Student: How does a small helical binder grip a patch of Hexamita inflata cathepsin B where greasy and aromatic side chains lie among acidic and polar ones? Covering the first kind tends to pay, while stripping water from the second can be costly.

The target is: MKEYNEISYQDMPVNEMQQALVKGPITAVFNVYEDFMFYTGGIYEHVYGQLLDYHRAEVVGYDEEAGVEYWKIKLSFGPDFGEKGFVKIAKGQNECQIESYAISYDV

The starting minibinder, 92 residues long, is: QEKEDKKKEKEIIKYFKKLIEVFKEEFEKEGLDDEEIFEVVEKLFDRALQFILYMIDKGKKFDEEFKENFFEVFKKSGAYKKMVEEARKALQ

The predicted pose of the binder on its target:
Amino acid sequence: MKEYNEISYQDMPVNEMQQALVKGPITAVFNVYEDFMFYTGGIYEHVYGQLLDYHRAEVVGYDEEAGVEYWKIKLSFGPDFGEKGFVKIAKGQNECQIESYAISYDV
Amino acid sequence: QEKEDKKKEKEIIKYFKKLIEVFKEEFEKEGLDDEEIFEVVEKLFDRALQFILYMIDKGKKFDEEFKENFFEVFKKSGAYKKMVEEARKALQ
């Protein structure tokens, strides 16, 4: 990776993503693996399967559930996918490179 | 227009009907009854259809390689076991 559409490949620090979310949703691109299609709810982590694509989606917030931090992501797969059209992706470990391709950052 | 999108959707639905019969055999081997199987299959169809339509819209192929890997990913990712357990719990 190099840029956001080929522009930059710099990681946005987690705290900067959190600060940006104060002003509204931000855009991120994350890795979509084969096992993502079976996500039904909870905090997603990739387990098995090949990389299929890169998905651009909105990060709308973050929170913690049972001691595990996550990003809340609004998907474009319809309201019946995931949790009413959202996915929770583990936060702080660059899961699916979710913390590598956020747009609004200067690092 | 209406033709290309509906043609792709019909092909995916046809594939899913075929896939459902394969899964039904596997679920019957696991001892699920018809009601349990219906529950799992309905959930799987709803979730997978939207994702597959997305992948096709992105230019990805719903080809034989993808189809051959589908069941292996379903089982090895843990989703197969999870859906079976959820279906049984929901029907208790």

Tutor: It begins with helices 2 and 3 against the target's Met37, Phe38, Tyr48, Leu52, Phe77 and Phe81, helped by a loop and helix 4. All the structures and outcomes here are computed, with no experiment behind them.

Student: The binder's Ser77, in helix 3, only grazes the target's Asp35, Phe38, Val47 and Tyr48. Does swapping serine 77 to aspartate strengthen the hold?

Tutor: No, predicted binding gets far weaker. The variant cannot be placed reliably, so its contacts are unknown. A negative charge beside the target's Asp35 may be the trouble.

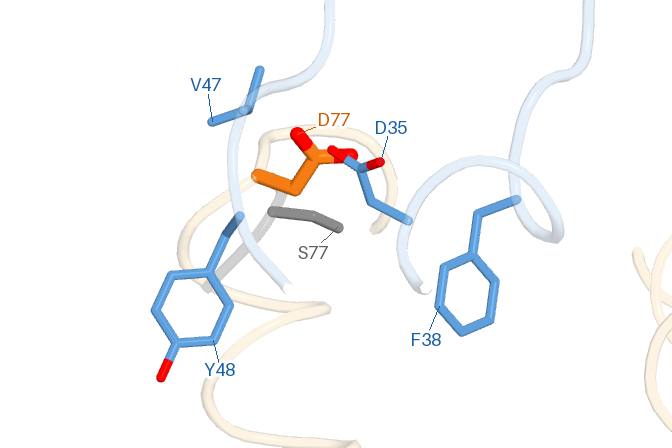
Serine 77 to aspartate, overlaid on the earlier pose near target Asp35, Phe38, Val47 and Tyr48, with the old side chain gray, the new one orange and target residues blue. Only one of the repeated predictions is pictured each time, with dashes for its possible hydrogen bonds; the text follows the consensus of the predictions, so the two can differ.

Student: The binder's loop residue Lys60 hydrogen-bonds to the backbone of target Leu52 and rests against Asp53. Does lysine 60 to glutamate make a weaker binder?

Tutor: No, predicted binding is about unchanged. Glu60 hardly reaches Leu52, and binder Phe66 leaves target Met37, but binder Tyr54 gains a hydrogen bond to Asp53, which may compensate.

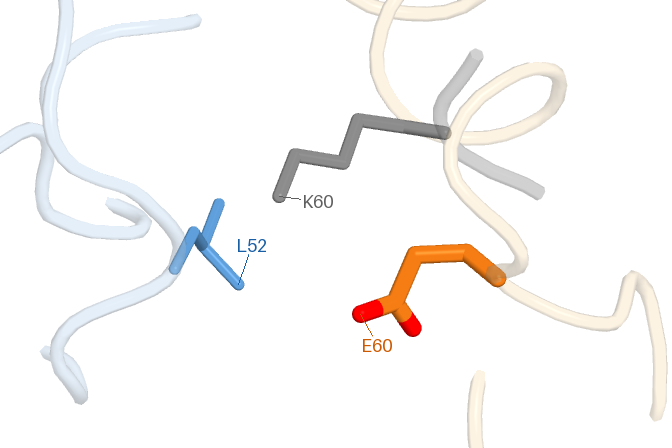
Lysine 60 to glutamate near target Leu52, with the old binder overlaid on the new pose.

Student: Gln50, in the binder's helix 2, just brushes target Phe77. I'm worried glutamine 50 to methionine might wreck binding. Should I be?

Tutor: No, it seems to leave modelled binding alone. Methionine also only brushes Phe77, so a greasier side chain is apparently not enough.

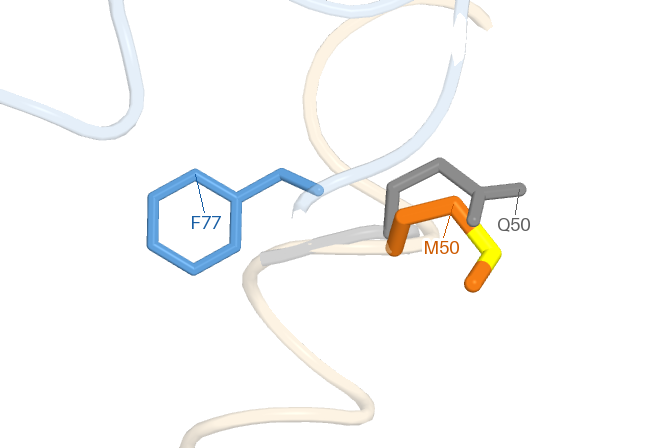
Glutamine 50 to methionine beside target Phe77.

Student: Would you expect glutamine 50 to isoleucine, at that same glancing contact, to help the binder engage?

Tutor: Yes, it is predicted to help, and this variant becomes the running best. Ile50 settles against the target's Asp80 and Phe81. Its stiffer, branched shape probably fits there better than flexible methionine does.

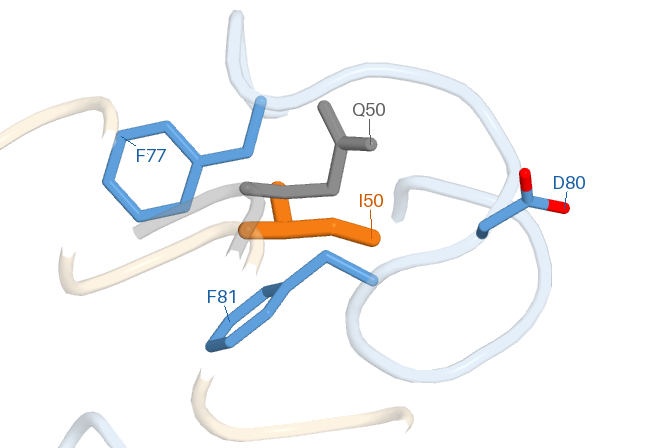
Glutamine 50 to isoleucine with target Phe77, Asp80 and Phe81.

Student: With Ile50 in place, binder Lys60 still bonds to the backbone of target Leu52. Does lysine 60 to tryptophan tighten the grip?

Tutor: Yes, computed binding strengthens, and the swap is kept. Trp60 lies against Leu52, where a broad ring plausibly covers the leucine better than lysine or glutamate can. Elsewhere, binder Val73 reaches target Gly49 and binder Lys82 bonds to target Thr40, while binder Tyr54 loses its bond to His55 and binder Met55 leaves Leu52.

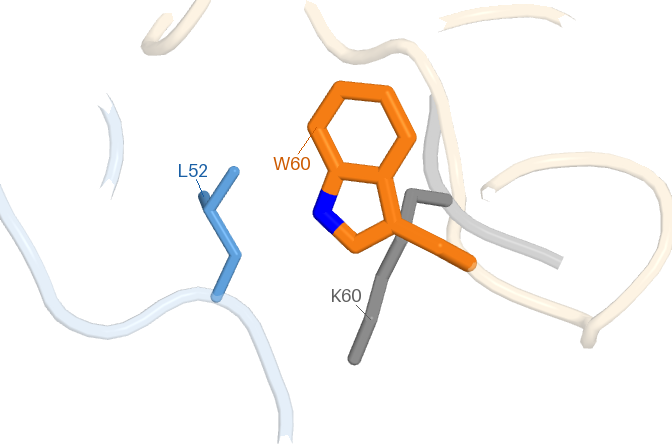
Lysine 60 to tryptophan beside target Leu52.

Student: Binder Lys58, in helix 2, forms a salt bridge with target Asp53 and bonds to the backbone of target Tyr54. Lys76, in helix 3, leans on target Tyr48. Do lysine 58 to isoleucine and lysine 76 to methionine together weaken binding?

Tutor: Yes, it is predicted to be weaker. Ile58 touches Asp53 and Met76 stays on Tyr48, but the polar links at 58 vanish, and binder Ile50 and Tyr54 lose some packing. The lost salt bridge is a likely cost, though the swaps cannot be judged separately.

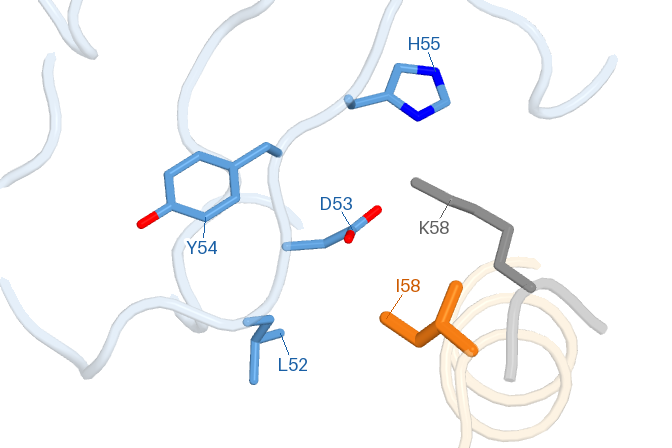
Lysine 58 to isoleucine with target Leu52, Asp53, Tyr54 and His55.

Student: Met55, in the binder's helix 2, sits against target Asp53. Should I worry about methionine 55 to tyrosine?

Tutor: Yes, binding is predicted to worsen sharply. Tyr55 touches both Leu52 and Asp53, yet binder Phe66 loses target Glu34 and binder Lys82 loses its bond to Thr40. Perhaps the rigid ring nudges the binder out of position, though the contacts hardly explain so large a drop.

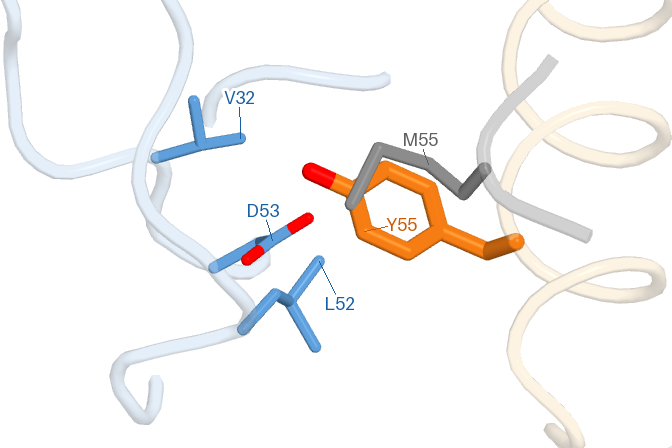
Methionine 55 to tyrosine with target Val32, Leu52 and Asp53.

Student: In the binder's helix 3, Glu72 touches and hydrogen-bonds to target Tyr48, and Phe74 meets target Phe38. Would glutamate 72 to tryptophan with phenylalanine 74 to tyrosine help engagement?

Tutor: No, the pair is expected to hinder it severely, and no trustworthy bound arrangement emerges. Losing the bond to Tyr48 or burying a hydroxyl near Phe38 could each contribute.

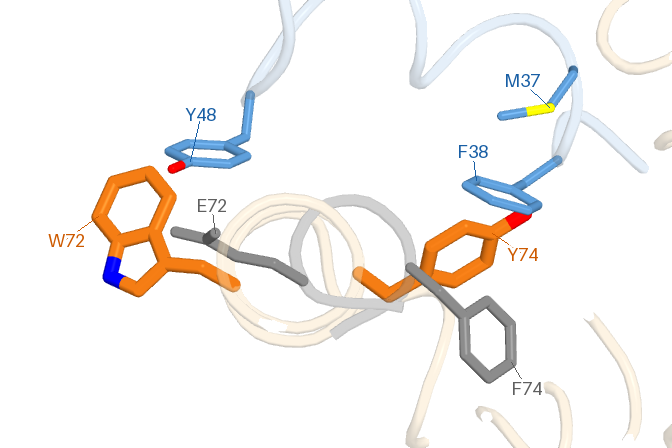
Glutamate 72 to tryptophan and phenylalanine 74 to tyrosine, overlaid on the earlier pose by target Met37, Phe38 and Tyr48.

Student: Binder Phe51, in helix 2, nestles among the target's Val32, Phe36, Met37, Leu52, Phe77 and Phe81. Lys82, in helix 4, bonds to target Thr40 and the Gly41 backbone. Do phenylalanine 51 to leucine and lysine 82 to glutamate strengthen the hold?

Tutor: No, predicted binding is far weaker, and the binder's placement becomes uncertain. Leucine may underfill the hydrophobic pocket, and glutamate cannot donate hydrogen bonds as lysine does, but neither effect is isolated here.

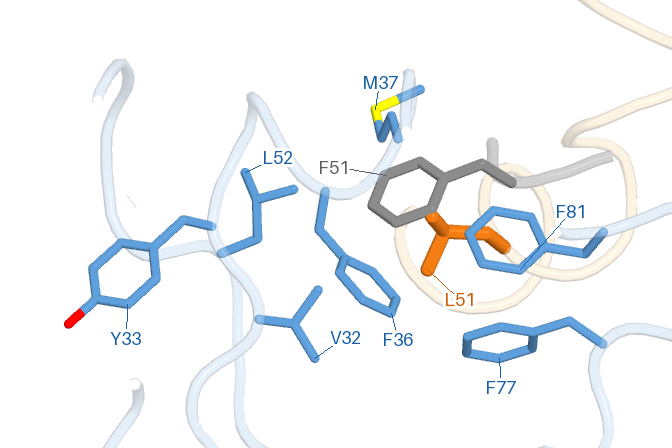
Phenylalanine 51 to leucine among target Val32, Phe36, Met37, Leu52, Phe77 and Phe81.

Student: Does glutamate 72 to aspartate, shortening the binder side chain that touches and bonds to target Tyr48, make a weaker binder?

Tutor: No, computed binding stays about level, and the running best keeps Glu72. Aspartate gives up the packing but retains the hydrogen bond, which may be what matters. Binder Met83 also gains contact with Phe38, while Lys82 loses its bond to Thr40.

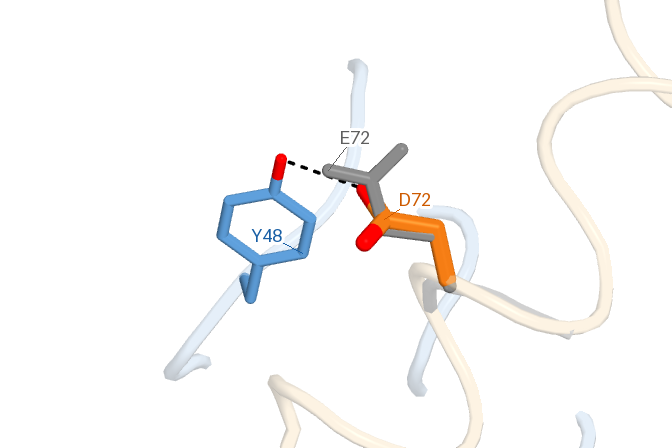
Glutamate 72 to aspartate beside target Tyr48.

Student: Given binder Lys82's bonds to target Thr40 and Gly41, should lysine 82 to isoleucine worry me?

Tutor: Yes, binding is predicted to worsen. Ile82 only skims Thr40, and binder Val73 loses Gly49. This target loop seems to prefer a hydrogen-bonding partner.

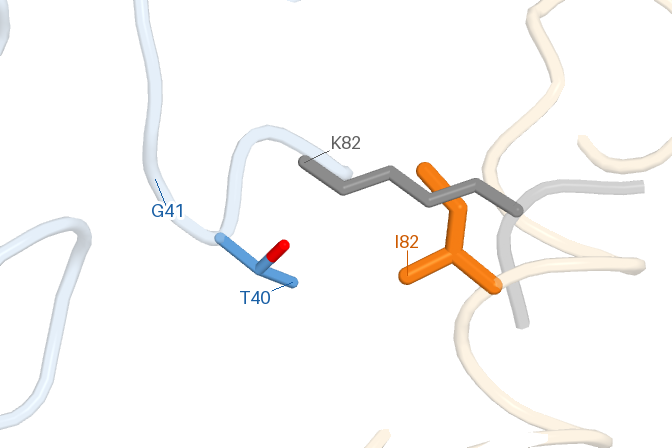
Lysine 82 to isoleucine near target Thr40 and Gly41.

Student: Binder Ile50 rests on target Asp80 and Phe81, next to Phe51 in its pocket. Would you expect isoleucine 50 to asparagine with phenylalanine 51 to tryptophan to help?

Tutor: No, modelled engagement suffers greatly. Asn50 touches target Phe77 and bonds to its backbone, and Trp51 meets the same pocket residues, but binder Trp60 comes off Leu52. The larger ring may crowd the site, or losing isoleucine may hurt, or both.

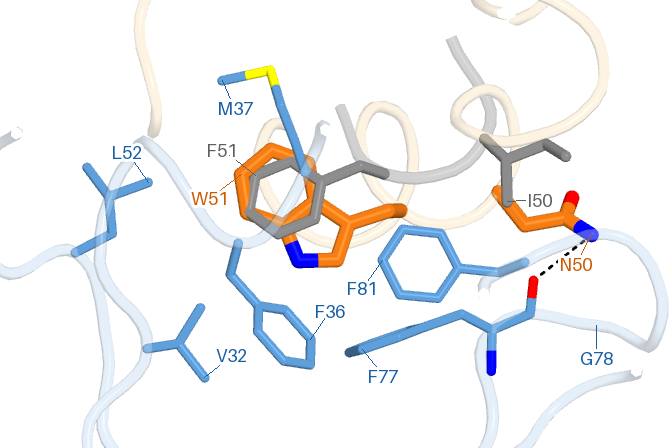
Isoleucine 50 to asparagine and phenylalanine 51 to tryptophan among target Val32, Phe36, Met37, Leu52, Phe77 and Phe81.

Student: Binder Tyr54, in helix 2, lies against the target's His55, Ser76 and Phe77, while Met83, in helix 4, has no lasting target contact. Do tyrosine 54 to phenylalanine and methionine 83 to tyrosine strengthen binding?

Tutor: Yes, predicted binding strengthens, and both join the running best. Phe54 keeps the same neighbours. Tyr83 touches target Phe38 and Thr40 and bonds to the Phe38 backbone, while binder Glu86 replaces Lys82 in bonding to Thr40. The new helix 4 contacts offer a plausible explanation, but neither swap is tested alone.

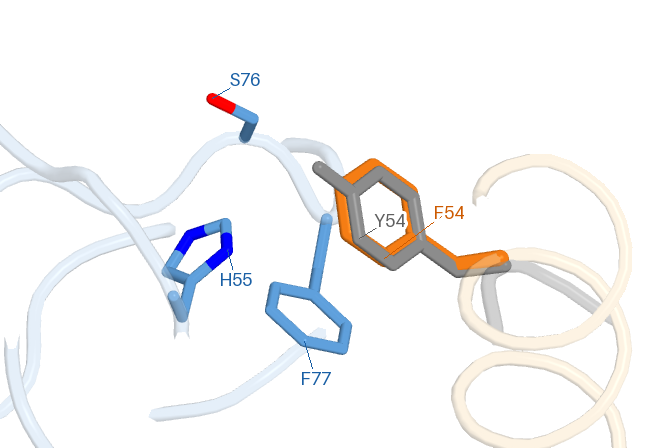
Tyrosine 54 to phenylalanine with target His55, Ser76 and Phe77.

Student: In that helix, Glu86 now bonds to target Thr40, and Tyr80 makes no consistent target contact. Do tyrosine 80 to glutamate and glutamate 86 to lysine make a weaker binder?

Tutor: Yes, far weaker by prediction. Neither new residue holds onto the target. The lost Thr40 bond may matter, and Tyr80 might support the binder's own fold, which these contacts cannot show.

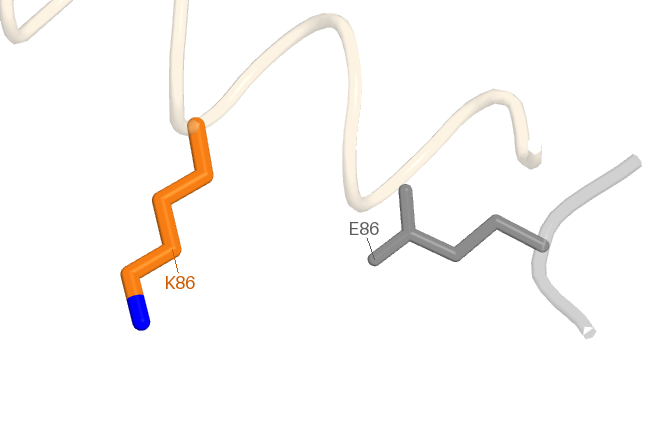
Glutamate 86 to lysine, with the old binder overlaid on the new pose and no target residue near enough to draw.

Student: Phe66, in the binder's helix 3, covers target Glu34, Met37 and Leu52. I'm worried about phenylalanine 66 to lysine. Should I be?

Tutor: Yes, computed binding declines. Lys66 merely grazes target Gln50 and forms no salt bridge with Glu34. Binder Phe70 trades Phe38 for Glu34, and binder Phe23 picks up Phe38. Removing hydrophobic cover from Met37 and Leu52 is the likely cost.

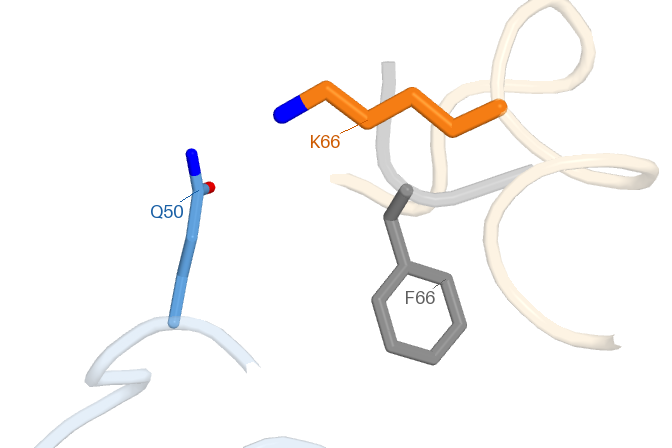
Phenylalanine 66 to lysine near target Gln50, with the old binder overlaid on the new pose.

Student: Binder Phe70, a turn further along, presses on target Met37 and Phe38. Would phenylalanine 70 to leucine help engagement?

Tutor: No, it is expected to hinder it. Leu70 touches the same residues, so the contacts alone don't explain the loss. The smaller side chain may fill the space less well.

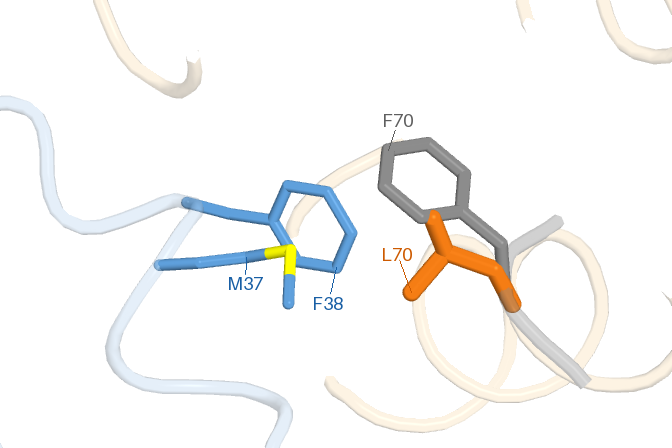
Phenylalanine 70 to leucine beside target Met37 and Phe38.

Student: Which design comes out best overall?

Tutor: The one carrying Ile50, Phe54, Trp60 and Tyr83, which is predicted to bind far better than the start, with a confidently modelled interface.

Its sequence is: QEKEDKKKEKEIIKYFKKLIEVFKEEFEKEGLDDEEIFEVVEKLFDRALIFILFMIDKGWKFDEEFKENFFEVFKKSGAYKKYVEEARKALQ

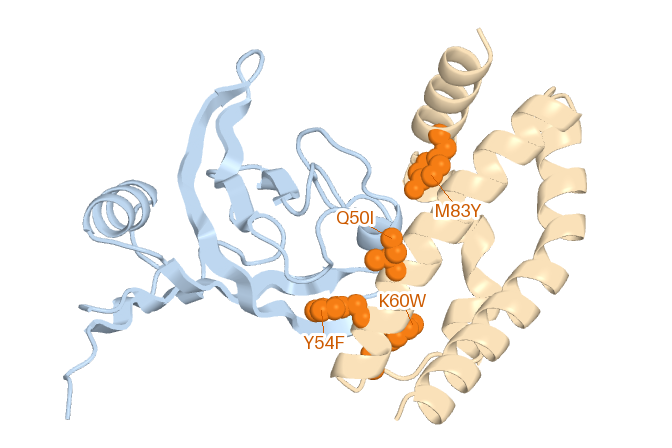
The final complex, with the target pale blue, the binder pale orange and side chains that differ from the start as orange spheres.

Student: So what does this target want from a binder?

Tutor: The predictions favor an aromatic centre. Binder Phe51 fills the pocket lined by Met37, Leu52, Phe77 and Phe81, while binder Phe66, Phe70 and Phe74 cover the area around Met37 and Phe38. Around that centre they favor branched Ile50 against target Phe81, broad Trp60 on target Leu52, and the pairing of Phe54 by target His55 with Tyr83 at the Phe38 backbone.

At the rim they favor polar partners: Lys58 near target Asp53, either acid at 72 for target Tyr48, and hydrogen-bonding side chains on helix 4 for target Thr40.

They argue against aspartate at binder position 77, tyrosine at 55, lysine at 66, leucine at 70 and isoleucine at 82. Resizing Phe51, making Lys58 hydrophobic or reversing the charge of Glu86 also looks risky, though that evidence comes only from paired swaps.